# A helical minibinder for the B5 domain of a tRNA ligase

The target was the B5 domain of the phenylalanine–tRNA ligase beta subunit from Symbiobacterium thermophilum.

Target sequence: AVPPVILLRTERANALTGLKLTPERMAEHLRSLGMAVLTPADLAADLALGAPESDEEPGEDLGGHPVWTALHQVSPVPSDPVVYRTWAEAAWAEVEDAGSRLEALLGGGESDGKAAASGEGVSPGGASDGILVVVVPTRRSDVAVEVDLIEEIARCEGYDAIPL

Starting binder: SRELRRRLREAQNFVLSTLRFLTSFLRLIYRRYRQDRREKREGRKPPAGRISARNLMRAFKQVSRELKEPFFRAADETPALQAELAQ

Predicted complex (target, then binder):
């Protein structure tokens, strides 16, 4: 069996439960249940490590690829509507191409686990913020989709919030 | 109007933030791949609770699928708002 990978939208989790938990608090609960969690803070910490490493040949290292260094340093956003849309399409294609190249470096491994896809739409406001990447131990066959994680978080918080 | 300018800024910021987020995700995956490779060569196990590069790649593919529609919706909204402001 391969551990499922589930994306948890923390704003959605709070909306569905009525809670006001931070991504870090949700991660704390899930980790206490044996899950591995990558938070937005973990991702931000990686950005703070700075420029791509060069301990391998530059031309063969994704760290040297223009997509890795260019997007956040690109000149002002195009103002012409036609140029803007074409630019956005090209930028998206570059990200997908970089992803494909990176997957090839990983050996093109099989889809060897159920990718737990929620399929729900992601709203433009804050969609890239507060997403947790959660890897669920195979022993938790009862946790397969996002709502299962939300239920576990609510249970953990409820236990912690019970007054004595 | 002030409202249209605010909406335009928000749409543009979403487009740029999404690209930066996905790029950062790929950088993390690459860095994790090199760590995983190095640890395998040295016969070490990864730290408990650390997500492997392969699992991060599965997550990236899912995230990019989910973000694609809102990304292009914001990208389309940008020129529409620019056209309204030009009036």
């Amino acid at each position: 069996a391969v551990p499922p990978v589930i994306l948890l939208r923390t704003e959605r989790a709070n909306a569905l439960t009525g809670l006001k938990l931070t991504p870090e608090r949700m991660a704390e609960h899930l980790r206490s249940l044996g899950m591995a969690v990558l938070t937005p803070a973990d991702l931000a910490a990686d950005l703070a490590l700075g420029a791509p490493e060069s301990d391998e040949e530059p031309g063969e290292d994704l760290g040297g690829h223009p997509v890795w260094t260019a997007l956040h340093q690109v000149s002002p956003v195009p103002s012409d509507p036609v140029v803007y849309r074409t630019w956005a399409e090209a930028a998206w294609a570059e990200v997908e191409d970089a992803g494909s190249r990176l997957e090839a470096l990983l050996g093109g491994g099989e889809s060897d686990g159920k990718a737990a896809a929620s399929g729900e739409g992601v709203s433009p406001g804050g969609a890239s913020d507060g997403i947790l990447v959660v890897v669920v131990p195979t022993r938790r066959s009862d946790v397969a989709v996002e709502v299962d994680l939300i239920e576990e978080i609510a249970r953990c918080e409820g236990y912690d919030a019970i007054p004595l | 109007s002030r409202e249209l300018r605010r909406r335009l800024r928000e749409a543009q910021n979403f487009v740029l933030s999404t690209l930066r987020f996905l790029t950062s995700f790929l950088r993390l995956i690459y860095r994790r791949y090199r760590q995983d490779r190095r640890e395998k060569r040295e016969g070490r196990k990864p730290p408990a609770g650390r997500i492997s590069a392969r699992n991060l790649m599965r997550a990236f593919k899912q995230v990019s699928r989910e973000l694609k529609e809102p990304f292009f919706r914001a990208a389309d909204e940008t020129p529409a708002l620019q056209a309204e402001l030009a009036q």

The binder laid two helices across a largely hydrophobic site that included target Trp68, Trp87, Trp92, Val95 and Leu102, bordered by acidic residues such as Asp46, Asp55 and Glu103. All structures and binding effects described here were computed, not measured.

Each mutant was compared with the reference, the best design so far, initially the starting binder. Residues belong to the binder unless marked as the target's.

## The first helix and its neighbours

Thr18→Ile, Phe21→Tyr, Arg34→His and Phe60→Tyr left predicted binding about where it was. Tyr21 kept the phenylalanine's contacts with target Leu43 and Ser128, while Ile18 stayed marginal. His34 exchanged a salt bridge to target Asp55 for a hydrogen bond to target Asp61, and Tyr60 loosened its hold on target Val95.

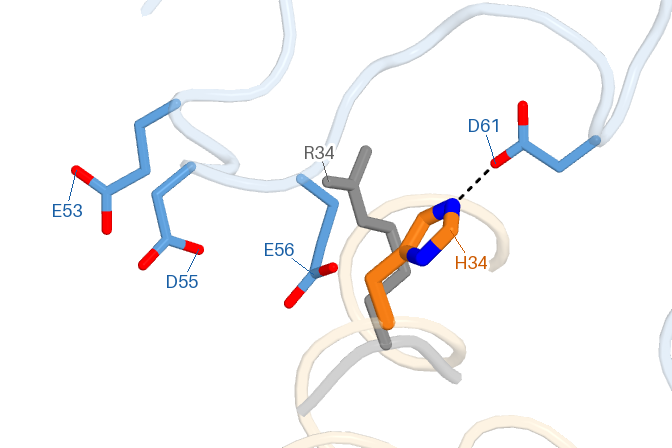
Arg34→His near target Asp55 and Asp61, with the old side chain gray, the new one orange and target residues blue. Here and below, any dashes link polar atoms that lie close in one sampled model; the text counts only contacts that most of the models share.

Carrying Arg20→Lys, Leu26→Val, Arg31→Lys and Lys61→Arg, the binder was expected to attach about as firmly. Val26 still reached target Ala98 and Leu102, though not Gly99. Lys31 lost the salt bridge to target Asp46, Arg61 preserved the one to target Glu103, and position 20 remained free.

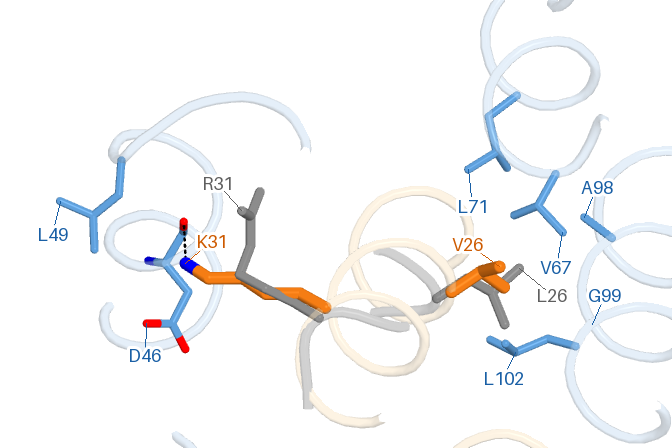
Leu26→Val and Arg31→Lys with target Asp46, Leu49, Ala98 and Leu102.

Following Arg58→Ser and Gln62→Ser, modelled binding was about as tight as before. Position 58, on the second helix, left target Val5 and the backbone of target Pro3 for target Ser111, and Ser62 only grazed target Leu7. The longer side chains seemed dispensable in this setting.

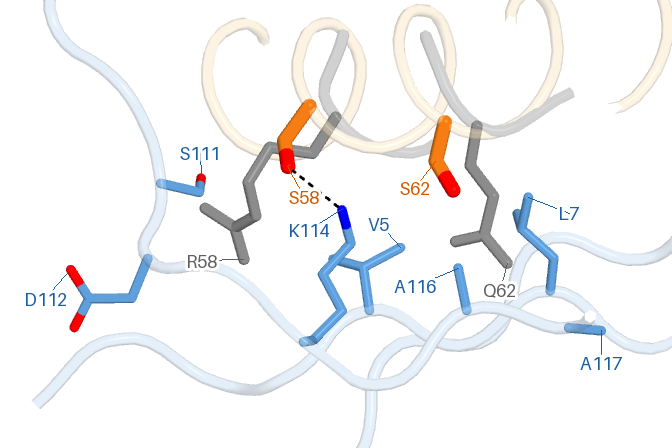
Arg58→Ser and Gln62→Ser near target Val5, Leu7 and Ser111.

According to the prediction, Arg20→Pro, Leu22→Met, Phe72→Val and Arg73→Leu made the binder far worse at holding the target. No reliable bound arrangement emerged. Leu22 and Phe72 had both rested against target Trp92, so that patch may have suffered. Proline, lacking a backbone NH, may also have disrupted the first helix.

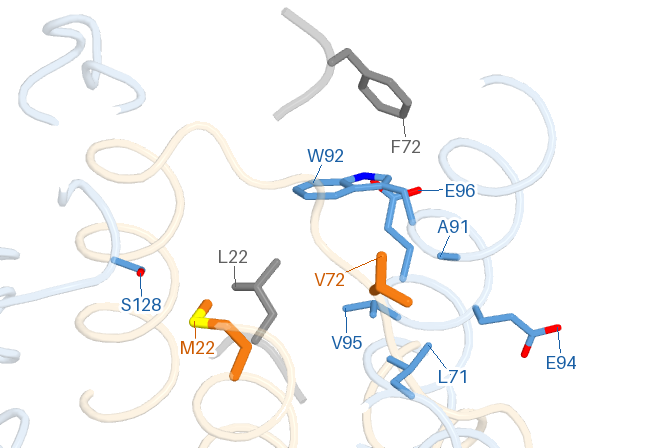
Phe72→Val and Leu22→Met, laid onto the reference pose, near target Trp92 and Val95.

After Arg27→Lys and Arg37→Leu, computed affinity was essentially the same. Lysine lay against target Trp68 as arginine had, plausibly because both offer an aliphatic stem. Neither residue at position 37 made steady contact.

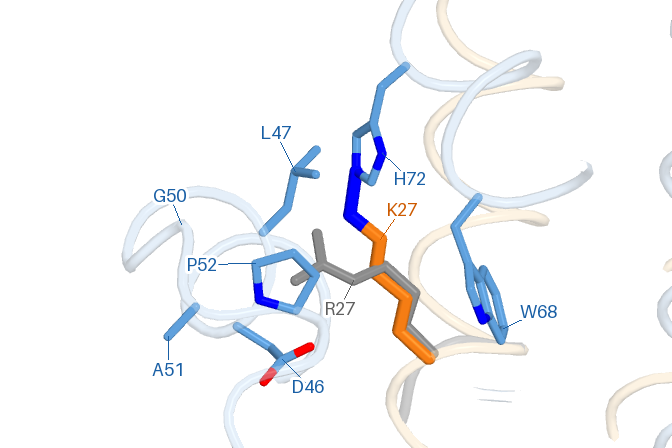
Arg27→Lys beside target Leu47 and Trp68.

With Arg27→His and Phe60→Tyr, predicted binding hardly moved. His27 retained target Trp68 and added target Leu47 and Val67, while Tyr60 again drew back from target Val95. Gain and loss may have cancelled, or both may have been minor.

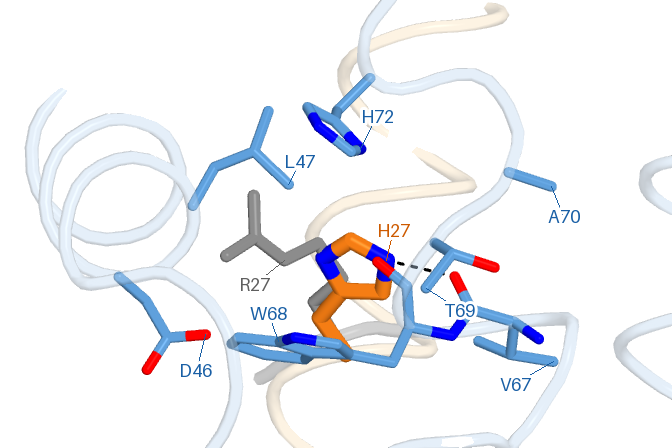
Arg27→His among target Leu47, Val67 and Trp68.

## The second helix and the central groove

Carrying Ala53→Ser and Leu56→Arg, the binder was predicted to attach with similar firmness. Ser53 settled closer to target Leu106, and Arg56 gave up a faint contact with target Leu38. Both positions appeared peripheral.

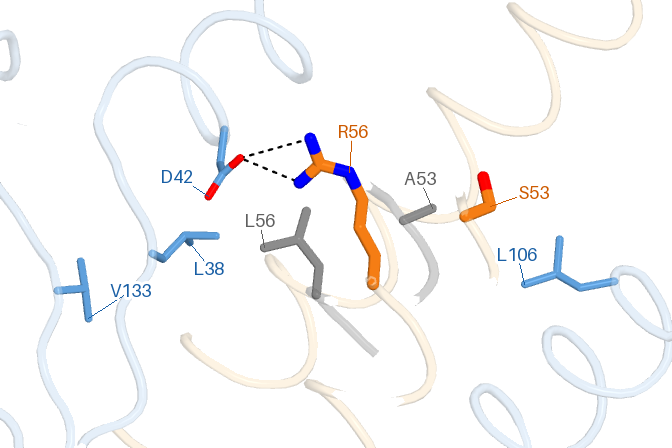
Ala53→Ser and Leu56→Arg near target Leu38 and Leu106.

Following Leu26→Trp, Pro70→Val, Asp76→Glu and Thr78→Trp, modelled binding was less tight. Trp26 gained target Trp68 but lost target Gly99, while Val70 kept target Val122. Glu76 lost the salt bridge to target Arg85 despite retaining its charge, a reminder that ion pairs depend on geometry. Trp78 moved from target Tyr84 to Val77. No single cause could be separated out.

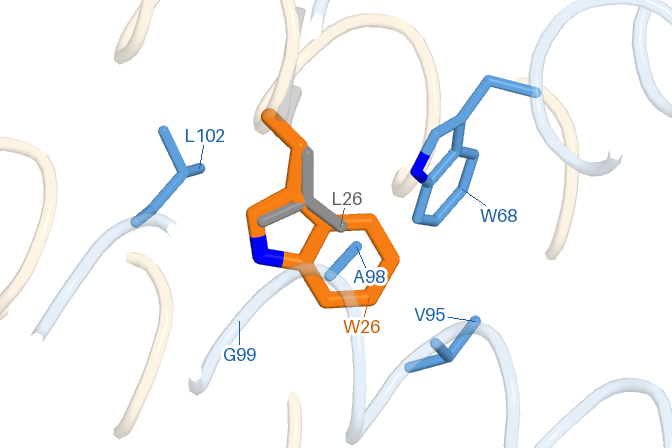
Leu26→Trp among target Trp68, Ala98, Gly99 and Leu102.

## Along the length of the first helix

According to the prediction, Phe21→Tyr and Tyr33→Arg made the binder better at holding the target, and this mutant became the reference. Tyr21 again kept its partners. Arg33 preserved the tyrosine's contacts with target Leu105 and Leu106, adding a salt bridge to target Glu60 and a hydrogen bond to the backbone of target Leu105. A nonpolar stem with a charged tip suits such a border between hydrophobic and acidic surface, making Arg33 the likelier contributor, although it was never tested alone.

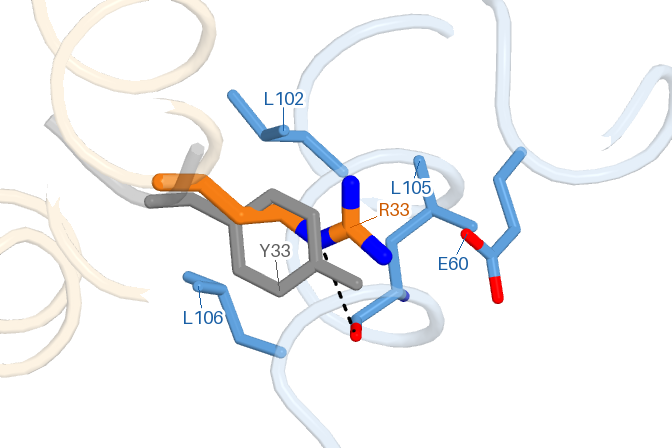
Tyr33→Arg with target Glu60, Leu105 and Leu106.

After Arg27→Lys, Ala59→Arg, Pro70→Ala and Arg73→Leu, computed affinity was lower. The binder shifted, Lys27 kept target Trp68 but lost target Leu47, and positions 70 and 73 lost faint contacts with target Val122. Ala59 had sat against target Val133, whereas arginine found no steady partner. Since Lys27 had been tolerated earlier, bulk and charge at 59 were a plausible cause.

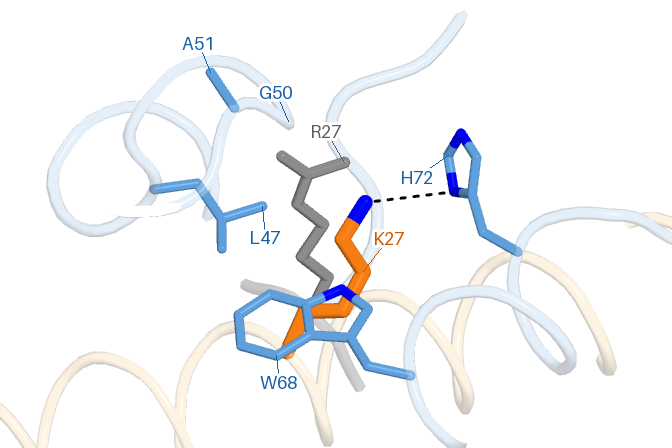
Arg27→Lys near target Leu47 and Trp68.

With Leu28→Lys and Arg32→Phe, predicted binding went down. Lys28 gained a salt bridge to target Asp46 and a hydrogen bond to the backbone of target Asp42, but lost target Leu43. Position 32 remained unengaged. The polar gains may not have repaid the cost of drawing a charge out of water.

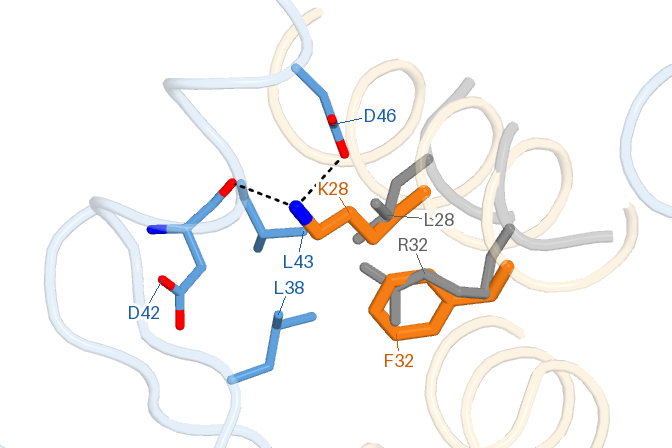
Leu28→Lys and Arg32→Phe near target Leu38, Asp42, Leu43 and Asp46.

Carrying Arg20→Ile, Leu26→Phe, Arg38→Phe and Lys68→Phe, the binder was expected to attach less firmly. Ile20 reached target Leu71 and Phe38 found no partner. Phe26 lost target Leu102, and Phe68 kept target Trp92 but could not replace the salt bridge to target Glu96. That bridge had also vanished in an earlier neutral mutant, so poor fit at 26 was perhaps more important.

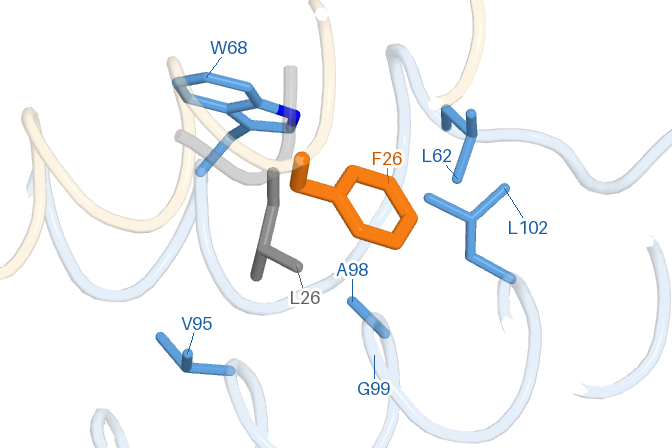
Leu26→Phe with target Ala98, Gly99 and Leu102.

Following Val15→Ile, Leu26→Arg, Arg58→Lys and Glu66→Ser, modelled binding was less tight. Ile15 added target Tyr84 to its contact with target Trp87, but Arg26 retained only target Ala98, suggesting that charge suited this hydrophobic groove poorly. Positions 58 and 66 also lost hydrogen bonds to the backbone of target Pro3 and Ser118, respectively.

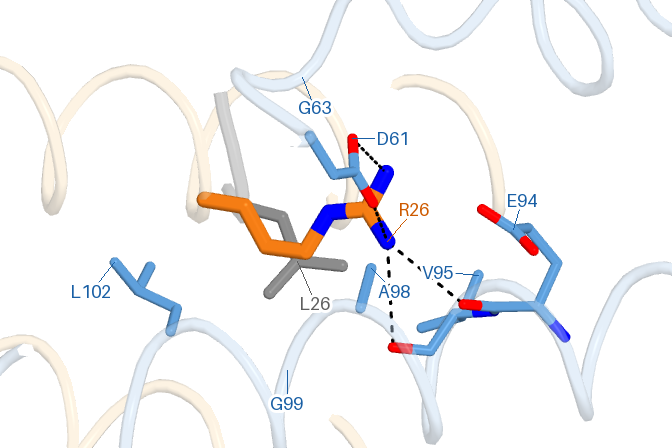
Leu26→Arg near target Ala98, Gly99 and Leu102.

## The flanks of the interface

According to the prediction, Asn55→Ser, Arg58→Ser, Gln62→Ser and Thr78→Ile made the binder far worse at holding the target. The serines only brushed the target, with its Pro3 hydrogen bond gone and its Val5 and Leu7 loosely held. Ile78 kept target Tyr84. Serines at 58 and 62 had been tolerated on the earlier reference and Asn55 was already marginal, so the contacts did not explain so large a drop.

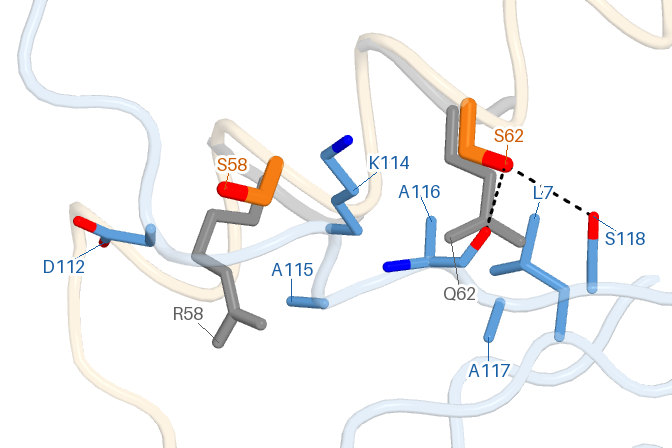
Arg58→Ser and Gln62→Ser near target Leu7, Ala115 and Ala116.

After Arg27→Val, Leu28→Ile, Arg33→Asn and Gln82→Arg, computed affinity was lower. Val27 lost target Leu47 and Ile28 lost target Leu38. The short, neutral Asn33 gave up target Glu60 and Leu105, consistent with a useful role for arginine there. Arg82 gained target Val77 and a hydrogen bond to the backbone of target Pro78, apparently too little to compensate.

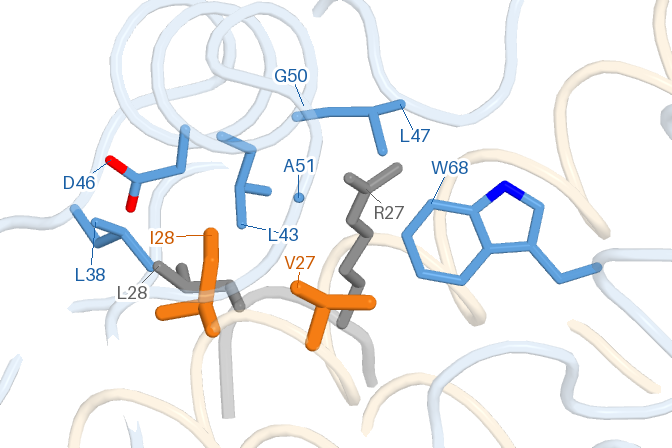
Arg27→Val and Leu28→Ile with target Leu38, Leu43, Leu47 and Trp68.

With Phe71→Tyr and Gln82→Met, predicted binding stayed about level. Tyr71 kept target Ala88 and Trp92 and added a hydrogen bond to the former's backbone. Met82, replacing an unengaged glutamine, met target Ser79, Pro81 and Tyr84. These extra contacts brought no clear benefit.

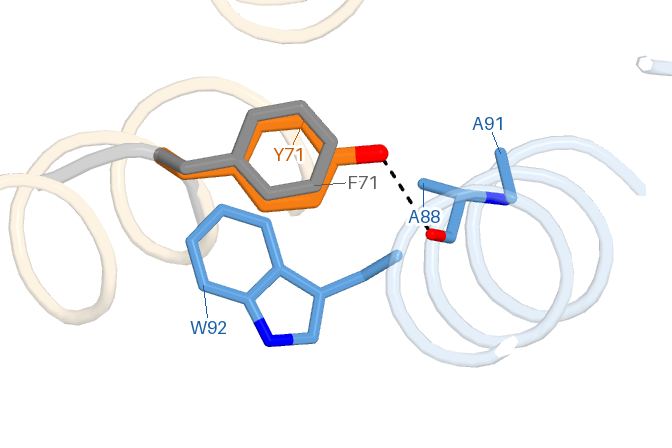
Phe71→Tyr beside target Ala88 and Trp92.

Carrying Ala11→Ile, Ser17→Asp, Tyr30→His and Gln62→Leu, the binder was predicted to attach more firmly, and this mutant became the reference. His30 kept target Leu62 and Leu102 and gained target Pro52, while losing target Trp68 and the tyrosine's hydrogen bonds. Binder Leu62 offered target Leu7 a nonpolar partner and traded target Ala115 for Ala117. Position 11 stayed free, and 17 still only skimmed target Ser128. Better fit at 30 or 62 was plausible, but neither was isolated.

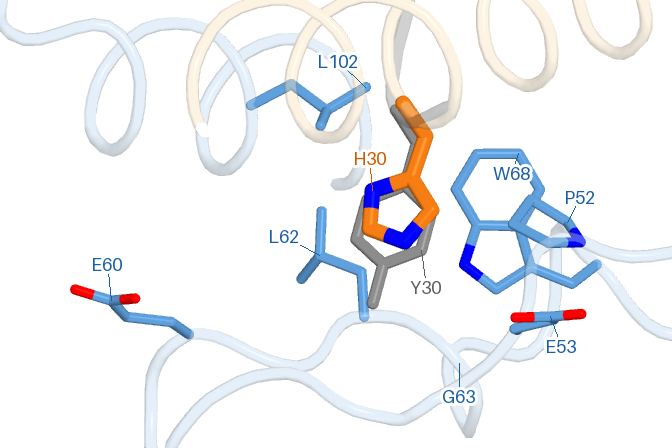
Tyr30→His among target Pro52, Leu62, Trp68 and Leu102.

## The whole interface

That last mutant was the best overall, with a confidently modelled interface and far better predicted binding than the start. It carried Ala11→Ile, Ser17→Asp, Phe21→Tyr, Tyr30→His, Tyr33→Arg and Gln62→Leu.

Final binder: SRELRRRLREIQNFVLDTLRYLTSFLRLIHRRRRQDRREKREGRKPPAGRISARNLMRAFKLVSRELKEPFFRAADETPALQAELAQ

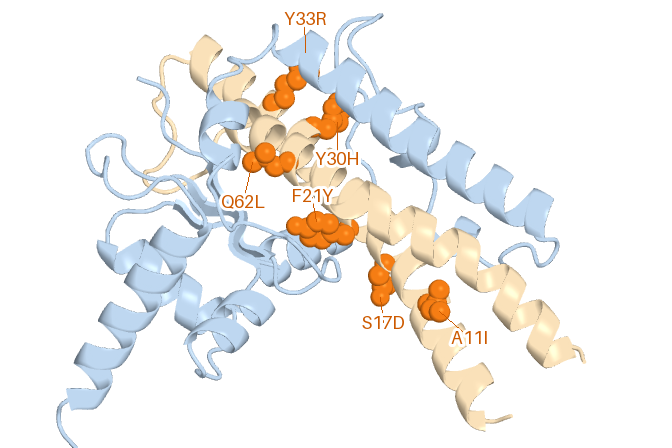
The final complex, with the target pale blue, the binder pale orange and side chains that differ from the start as orange spheres.

The predictions favored a hydrophobic core: Val15, Leu16 and Leu19 on target Trp87; Leu22, Phe71 and Phe72 on target Trp92; modest aliphatic residues at 26 near target Leu102; and Leu28 on target Leu38 and Leu43. The best design also placed His30 against target Pro52, a small Ala59 against target Val133 and leucine at 62 against target Leu7.

At the rim they favored long basic side chains. In the final model, Arg31 paired with target Asp46, while Arg33, Arg34 and Arg37 met the acidic loop from target Glu53 to Glu60. Lys61 and Lys68 paired with target Glu103 and Glu96, and Asp76 supplied the opposite charge for target Arg85.

With the caution that substitutions always came in groups, the predictions argued against aromatic bulk or charge at 26, charge at 28, arginine at 59, a short side chain at 33, proline within the first helix, and serines at 55, 58 and 62 together.